# Editing a nanobody against Pseudomonas SinR

The surface that this nanobody covers on Pseudomonas SinR includes an exposed strand edge, the helices around it and a nearby loop. It offers backbone groups for hydrogen bonding, aromatic rings to lean against and a scattering of charges.

Target sequence: MPQYLITYDLHQSGRNYEKVKQGITALGESAKLLESVWLVSHPYTASQIVDHLKVFIDGNDSVAVIELGKNWSTLRVLSEGVTFLKKHRP

Starting nanobody: QVQLQESGGGLVQAGGSLRLSCAASGSISIGATMGWYRQAPGKEREFVAGILIGGYARYADSVKGRFTISRDNAKNTVYLQMNSLKPEDTAVYYCAVKQSTYSGSTPYYYEVKTYWGQGTQVTVSS

Predicted starting complex, target first:
Amino acid sequence: MPQYLITYDLHQSGRNYEKVKQGITALGESAKLLESVWLVSHPYTASQIVDHLKVFIDGNDSVAVIELGKNWSTLRVLSEGVTFLKKHRP
Amino acid sequence: QVQLQESGGGLVQAGGSLRLSCAASGSISIGATMGWYRQAPGKEREFVAGILIGGYARYADSVKGRFTISRDNAKNTVYLQMNSLKPEDTAVYYCAVKQSTYSGSTPYYYEVKTYWGQGTQVTVSS
């Protein structure tokens, strides 16, 4: 089961943040790492995940999906993201 | 909070076709994944097909090209068209809805909750 980092840049009002959150969490097990960064576990490819997320963002918004490697480190991030990383990248 | 009712199972000869339906009711989230799993006697339940709200479909390798999943979002109903059926497709077919919920007490970690139907028997005779 691959894990991904998802990051986004939303150019509209803050109300779009709830919609992108709905799209991200619909993928499966997920954790927030930073203000605009989520970690997810999902069997699809990165491009399939981007296609899914298009439904939840506006045409001016940006999103990137990057598969996690084994090596990771964090400093002053949300504890839920660290919990996710320890579970899936022990 | 989510109830699932499968229909359309039955007995069919090899090479035949069946169409399964599953009506979902209750609190279905906008991003919920709908799909089909199956369990043959003495085997573990296995994934068959899944479909996202945007219509993106995913299939197990054993059914690609033979089975087609679709959904009607207005009716909260998912369908499985099964063509070119083989005896090894014999199983109880379960409808599933997968949607996210909080893990523990925080809005920052989400886990999948899967809701299952009661299942419908598909039997393919040789």
């Amino acid at each position: 089961m691959p894990q991904y980092l998802i990051t986004y840049d939303l150019h509209q009002s803050g109300r779009n943040y709830e919609k992108v959150k709905q799209g991200i969490t619909a993928l499966g097990e997920s954790a927030k790492l930073l203000e605009s960064v989520w970690l997810v576990s999902h069997p699809y490819t990165a491009s399939q995940i981007v296609d899914h997320l298009k439904v939840f963002i506006d045409g001016n918004d940006s999103v990137a999906v990057i598969e996690l490697g084994k090596n990771w480190s964090t400093l002053r991030v949300l504890s839920e993201g660290v919990t996710f990383l320890k579970k899936h990248r022990p | 909070q989510v109830q699932l009712q499968e229909s359309g199972g039955g007995l069919v000869q090899a090479g035949g076709s069946l169409r399964l339906s599953c009506a979902a009711s209750g609190s279905i989230s906008i991003g919920a994944t709908m799909g089909w799993y199956r369990q043959a006697p003495g085997k573990e339940r296995e994934f068959v097909a899944g479909i996202l709200i945007g219509g993106y479909a995913r299939y197990a390798d054993s059914v690609k090209g033979r089975f087609t999943i679709s959904r009607d979002n207005a009716k909260n109903t998912v369908y499985l068209q099964m063509n070119s059926l083989k005896p090894e497709d014999t199983a109880v077919y379960y409808c599933a809805v997968k949607q996210s919920t909080y893990s523990g007490s925080t809005p920052y970690y989400y886990e999948v909750k899967t809701y299952w139907g009661q299942g419908t028997q598909v039997t393919v005779s040789s």

Residues are numbered sequentially along each chain, not by an antibody scheme. At the start, the nanobody's CDR3 loop pairs with the strand at target Ser30 and Lys32, while CDR2 gathers around target Tyr44. Each variant is made from and compared with the baseline, the best design so far. All structures and binding effects here are predicted by computer, not measured in a laboratory.

## 1. What does G50D/P107K do?

Prediction: The pair is computed to be strongly favorable and becomes the baseline. In CDR2, Gly50 only grazes target Tyr44, whereas Asp50 packs against it and hydrogen bonds through both side chain and backbone. In CDR3, Lys107 makes a backbone hydrogen bond to target Lys21, which proline merely brushes. Binder Tyr56 and Arg58 also gain hydrogen bonds, to target Asp51 and Tyr44 respectively. This richer polar network probably helps, though neither edit can be credited alone.

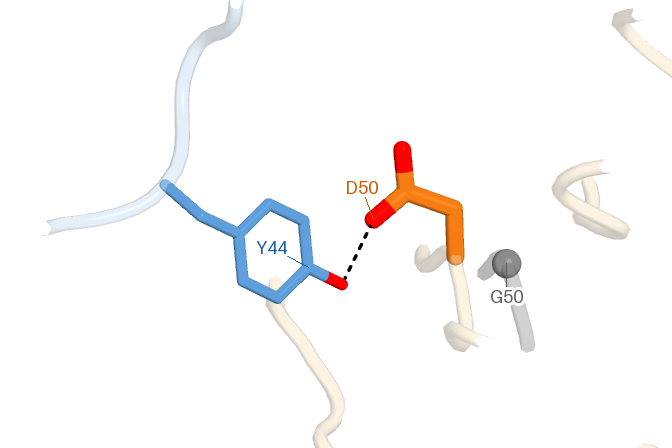
G50D beside target Tyr44, with the old side chain in gray, the new one in orange and the target in blue. Here and below, any dashes link polar atoms that lie close in one sampled model; the text counts only contacts that most of the models share.

## 2. How does G54N fare?

Prediction: This edit is computed to be favorable and is kept. Gly54 in CDR2 has no lasting contact, while asparagine lightly touches target Gln48, Asp51, His52 and Val55. Its amide may suit this mostly polar patch, even though binder Asp50 loses its packing on target Tyr44.

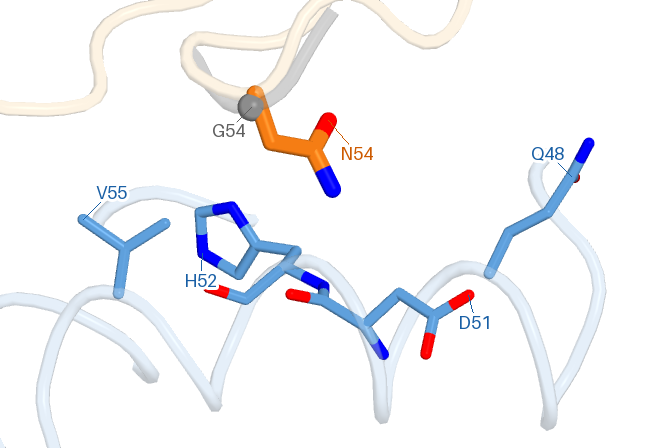
G54N with target Gln48, Asp51, His52 and Val55.

## 3. What comes of I53S/Y102S?

Prediction: Both serines carry forward, as the variant is computed to be favorable. In CDR2, Ile53 skims target His52 and Phe56, and serine skims only His52. Position 102 in CDR3 has no stable contact either way. The contacts do not explain the gain.

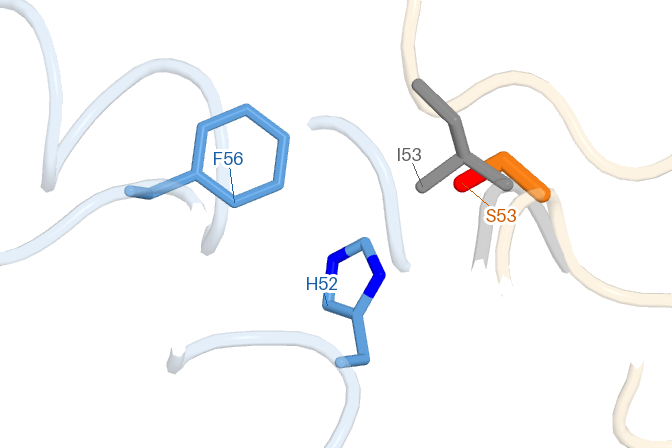
I53S with target His52 and Phe56.

## 4. What happens with R58M/Y109M?

Prediction: The combination is computed to be strongly unfavorable. Met58 in CDR2 keeps arginine's contacts with target Pro43 and Tyr44. Met109 in CDR3 still rests on target Glu80, Thr83 and Phe84, but loses tyrosine's hydrogen bond to Glu29 and its packing on Glu29 and Ala31. That loss is a plausible cause, although contacts shift elsewhere too, with binder Ile30 leaving target Phe56.

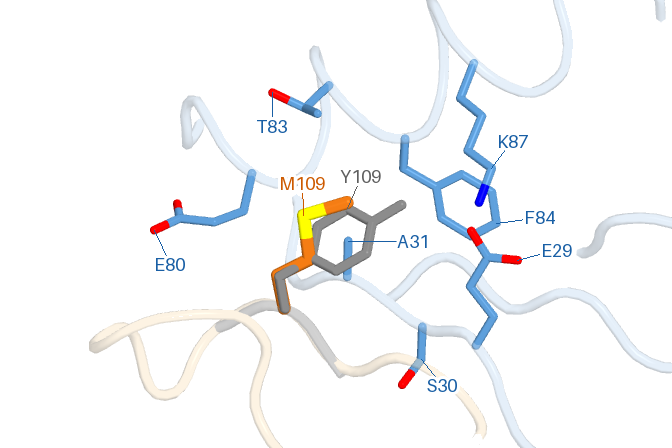
Y109M with target Glu29, Ala31, Glu80, Thr83 and Phe84.

## 5. How does Y108W/Y110D compare?

Prediction: This CDR3 pair is computed to be unfavorable by a wide margin. Trp108 keeps the backbone pairing with target Lys32 and trades contact with Leu78 for Trp38. Asp110 still pairs with target Ser30, but gives up tyrosine's hydrogen bond to Lys21 and its packing on Lys21 and Trp38. A short carboxylate probably cannot cover the surface that the ring does.

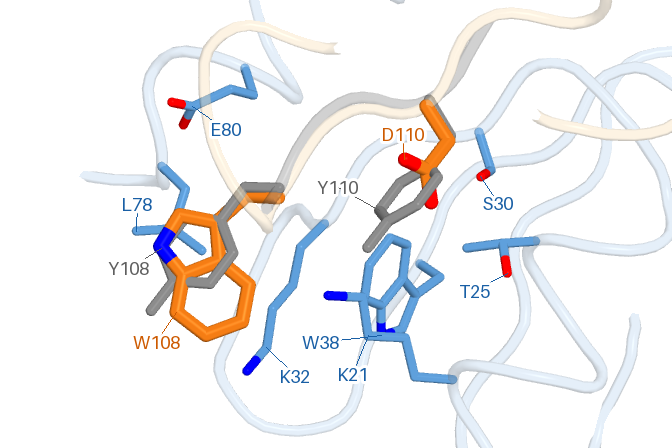
Y108W/Y110D with target Lys21, Thr25, Ser30, Lys32, Trp38, Leu78 and Glu80.

## 6. What is the effect of N54G/K107T?

Prediction: The effect is computed to be strongly unfavorable. Glycine removes the light contacts of Asn54 with target Gln48, Asp51 and His52, while Thr107 retains the backbone bond to target Lys21. Undoing variant 2 likely contributes, but the contacts do not account for so large a drop.

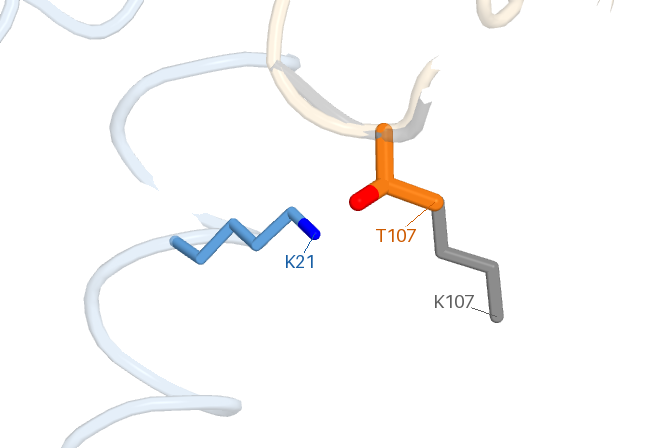
K107T beside target Lys21.

## 7. Where does S53A/V112R lead?

Prediction: The variant is computed to be unfavorable. Ala53 loses a faint touch on target His52. In CDR3, Val112 sits against target Gly28 and Glu29; arginine instead packs against Met1 and Gly28 and hydrogen bonds to the backbone of Leu27 and Ser41. Binder Glu111, however, now lies near target Glu29, and their repulsion may offset the new bonds.

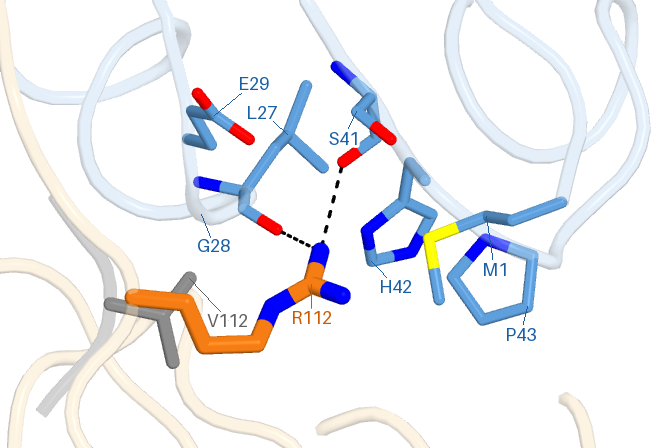
V112R with target Met1, Leu27, Gly28, Glu29 and Ser41.

## 8. What about L52V/Y108R?

Prediction: Together, these edits are computed to be strongly unfavorable. In the baseline, Leu52 of CDR2 leans on target Tyr44, and Tyr108 lies against target Lys32, Leu78 and Glu80. The variant cannot be placed reliably on SinR, so its contacts are unknown and neither edit can be singled out.

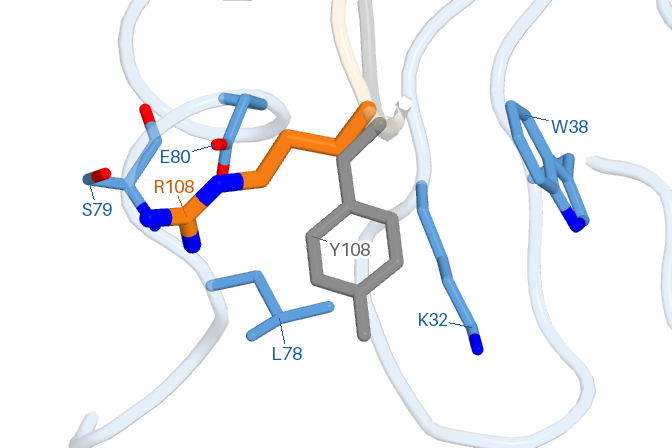
Y108R, laid onto the earlier design's pose, with target Lys32, Trp38, Leu78, Ser79 and Glu80.

## 9. What does Y108T/Y109K change?

Prediction: Replacing both tyrosines is computed to be strongly unfavorable. Thr108 keeps its pairing with target Lys32 and hydrogen bonds to Glu80, but stops packing against Leu78 and Glu80. Of tyrosine's broad footprint, Lys109 retains only target Glu80, and binder Thr106 loses its bond to that residue. Polar groups near the glutamate seem a poor trade for the lost packing.

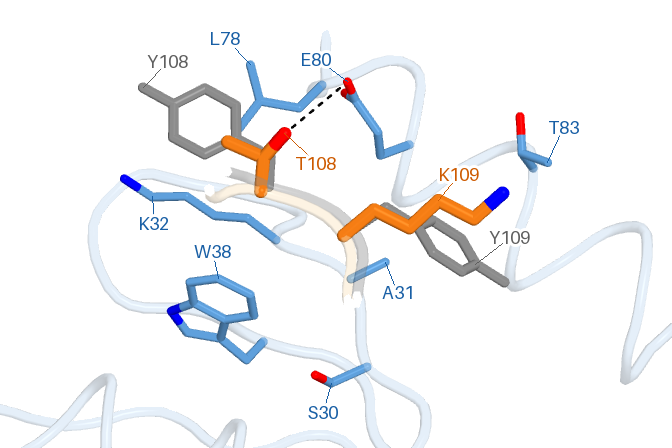
Y108T/Y109K with target Ala31, Lys32, Leu78, Glu80 and Thr83.

## 10. How does Y56F turn out?

Prediction: This CDR2 edit is computed to be unfavorable. Phenylalanine preserves the backbone bond to target Tyr44 and the packing on Tyr44, Gln48 and Asp51, but has no hydroxyl to bond with Asp51. Because the edit stands alone, it suggests that the hydroxyl matters, though binder Ile30 also slips off target Phe56.

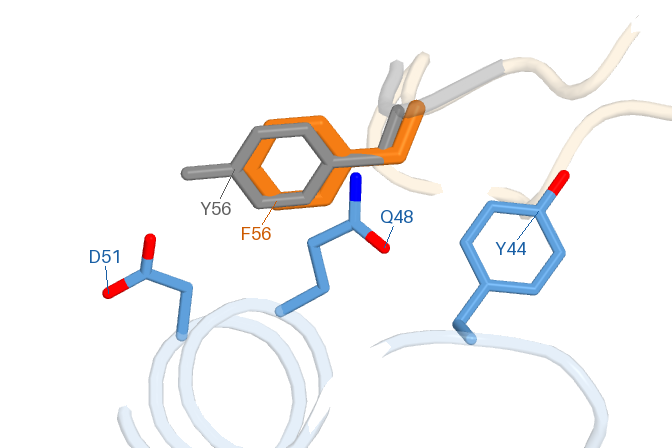
Y56F with target Tyr44, Gln48 and Asp51.

## 11. What follows from S29F/Y108R?

Prediction: The pair is computed to be favorable and becomes the baseline. Position 29 in CDR1 has no persistent target contact before or after. Arg108 reproduces tyrosine's backbone pairing with target Lys32 and its packing on Lys32, Leu78 and Glu80. A positive charge near Glu80 might help, but the contacts show no clear cause. Variant 8 shares Y108R, so suspicion there shifts toward L52V, unless Phe29 is compensating here.

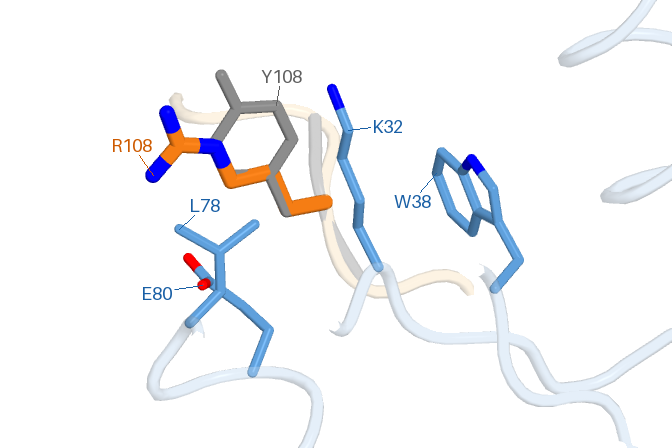
Y108R with target Lys32, Trp38, Leu78 and Glu80.

## 12. What does A57P do?

Prediction: Proline at this CDR2 position is computed to be unfavorable. Both residues only graze target Tyr44, so the contacts offer no explanation. Proline restricts the backbone and removes its amide hydrogen, which may strain the stretch between binder Tyr56 and Arg58.

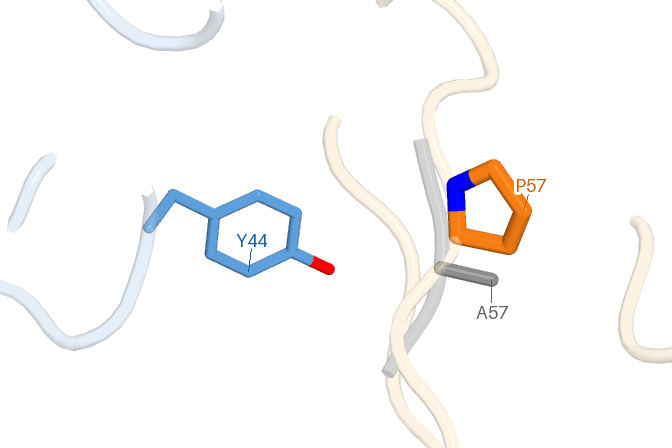
A57P beside target Tyr44.

## 13. How does I30L/Y109V fare?

Prediction: The result is computed to be unfavorable. Leu30 in CDR1 meets target Phe56 as isoleucine does. Val109 reaches only target Glu80, abandoning Glu29, Ala31, Thr83 and Phe84. Binder Arg108 gains a salt bridge to Glu80, but binder Thr106 and Tyr110 lose hydrogen bonds to target Glu80 and Lys21 respectively. Valine is probably too short to span this site.

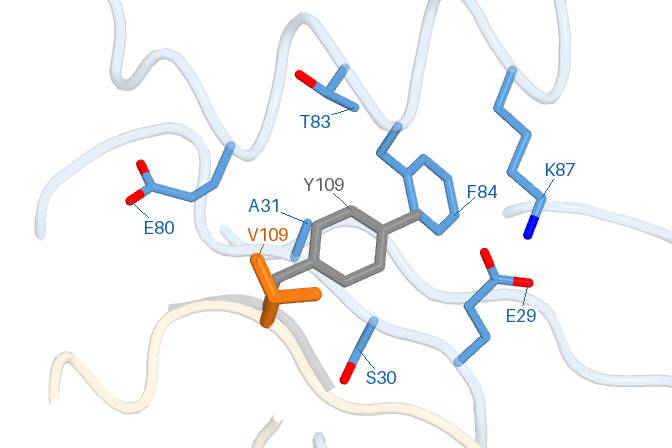
Y109V with target Glu29, Ala31, Glu80, Thr83 and Phe84.

## 14. What happens with Y56F/K107R?

Prediction: This pairing is computed to be unfavorable. Phe56 again forfeits the hydrogen bond to target Asp51, although binder Asn54 picks one up. Arg107 keeps the backbone bond to target Lys21 but brings its positive charge close to that lysine, and binder Asp50 loses its packing on target Tyr44. Either edit could contribute.

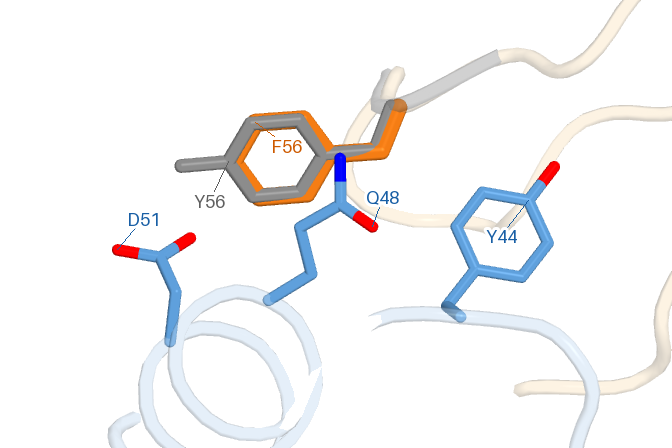
Y56F among target Tyr44, Gln48 and Asp51.

## 15. What comes of G31L/R58K?

Prediction: The change is computed to be strongly unfavorable. Gly31 in CDR1 brushes target Ala26 and His52, while leucine presses against Gln22, Ala26 and Phe56. Lys58 keeps arginine's contacts. Elsewhere, binder Ile30, Asp50 and Val112 lose packing on target Phe56, Tyr44 and Glu29 respectively. The added bulk may nudge the nanobody out of position, though a cost from Lys58 cannot be excluded.

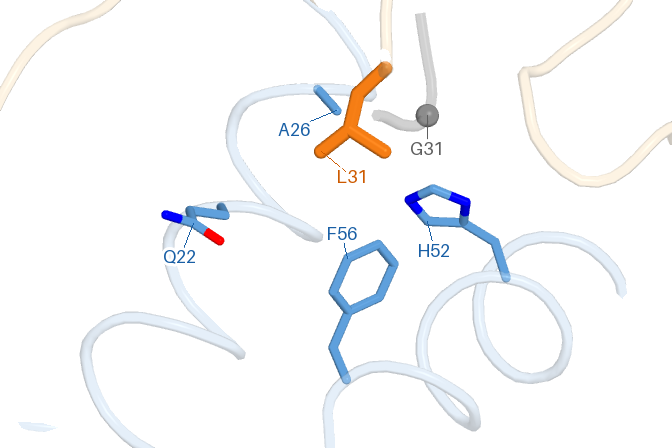
G31L with target Gln22, Ala26, His52 and Phe56.

## 16. How does D50G/R58Y compare?

Prediction: Against the baseline, it is computed to be strongly unfavorable. Binder Asp50 and Arg58 both pack against target Tyr44 and hydrogen bond to it. No dependable bound structure emerges for the variant, so a disrupted hold on Tyr44 is only an inference.

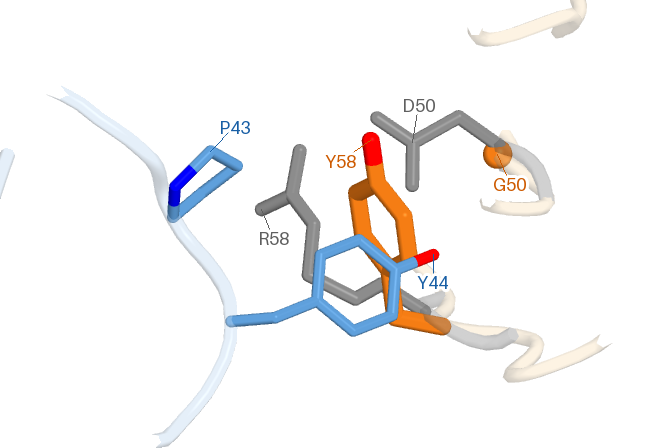
D50G/R58Y, laid onto the earlier design's pose, with target Pro43 and Tyr44.

## 17. What is the effect of R58Y/R108L?

Prediction: Exchanging these arginines is computed to be strongly unfavorable. Tyr58 still touches target Tyr44 but loses the backbone bond to it and the contact with Pro43. Binder Asp50 also loses its hydrogen bonds to Tyr44. Leu108 keeps the strand pairing but no longer reaches target Leu78. The thinner network around Tyr44 is a likely contributor, though the edits are not tested separately.

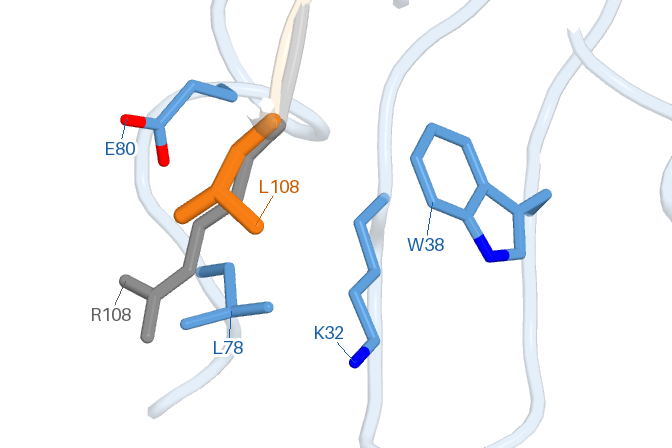
R108L with target Lys32, Trp38, Leu78 and Glu80.

## What SinR wants from a binder

The best design is variant 11, which carries S29F/G50D/I53S/G54N/Y102S/P107K/Y108R. Relative to the start, this set is computed to be strongly favorable, and its interface is modelled with confidence.

Final sequence: QVQLQESGGGLVQAGGSLRLSCAASGSIFIGATMGWYRQAPGKEREFVADILSNGYARYADSVKGRFTISRDNAKNTVYLQMNSLKPEDTAVYYCAVKQSTSSGSTKRYYEVKTYWGQGTQVTVSS

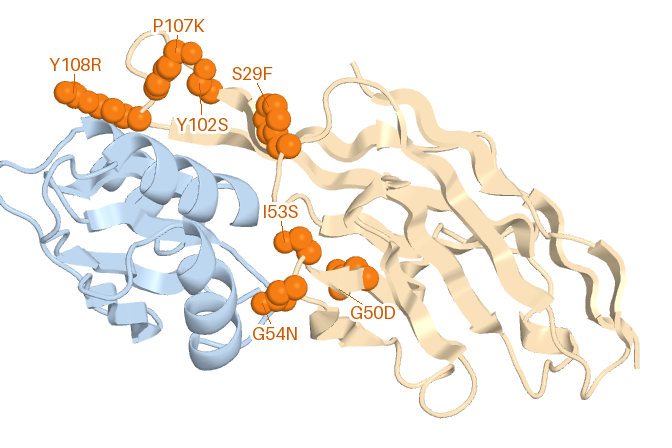
The final complex, with SinR in pale blue, the nanobody in pale orange and the side chains that differ from the start as orange spheres.

Along the target's strand, the predictions favor a CDR3 whose backbone pairs with Lys32 and Ser30 through binder positions 108 and 110. That pairing survives in several unfavorable variants, so side chains appear to matter too. Tyrosine seems well suited to 109 and 110, offering broad packing and hydrogen bonds to target Glu29 and Lys21. The best design supports them with Thr106 bonded to target Glu80, lysine at 107, a long arginine at 108 reaching target Leu78, and a compact valine at 112.

Around target Tyr44, the predictions favor a CDR2 that combines packing with hydrogen bonds: a short, polar Asp50, a hydrophobic Leu52, a long Arg58 and a Tyr56 whose hydroxyl reaches target Asp51. Asparagine is preferred over glycine at 54, and Ile30 of CDR1 supplies a nonpolar partner for target Phe56.

Single edits argue against removing the hydroxyl at binder position 56 or placing proline at 57. With less certainty, because the edits come in pairs, the predictions also favor leaving Arg58, Tyr109 and Tyr110 in place, avoiding bulk at 31, and keeping like charges from crowding target Lys21 and Glu29.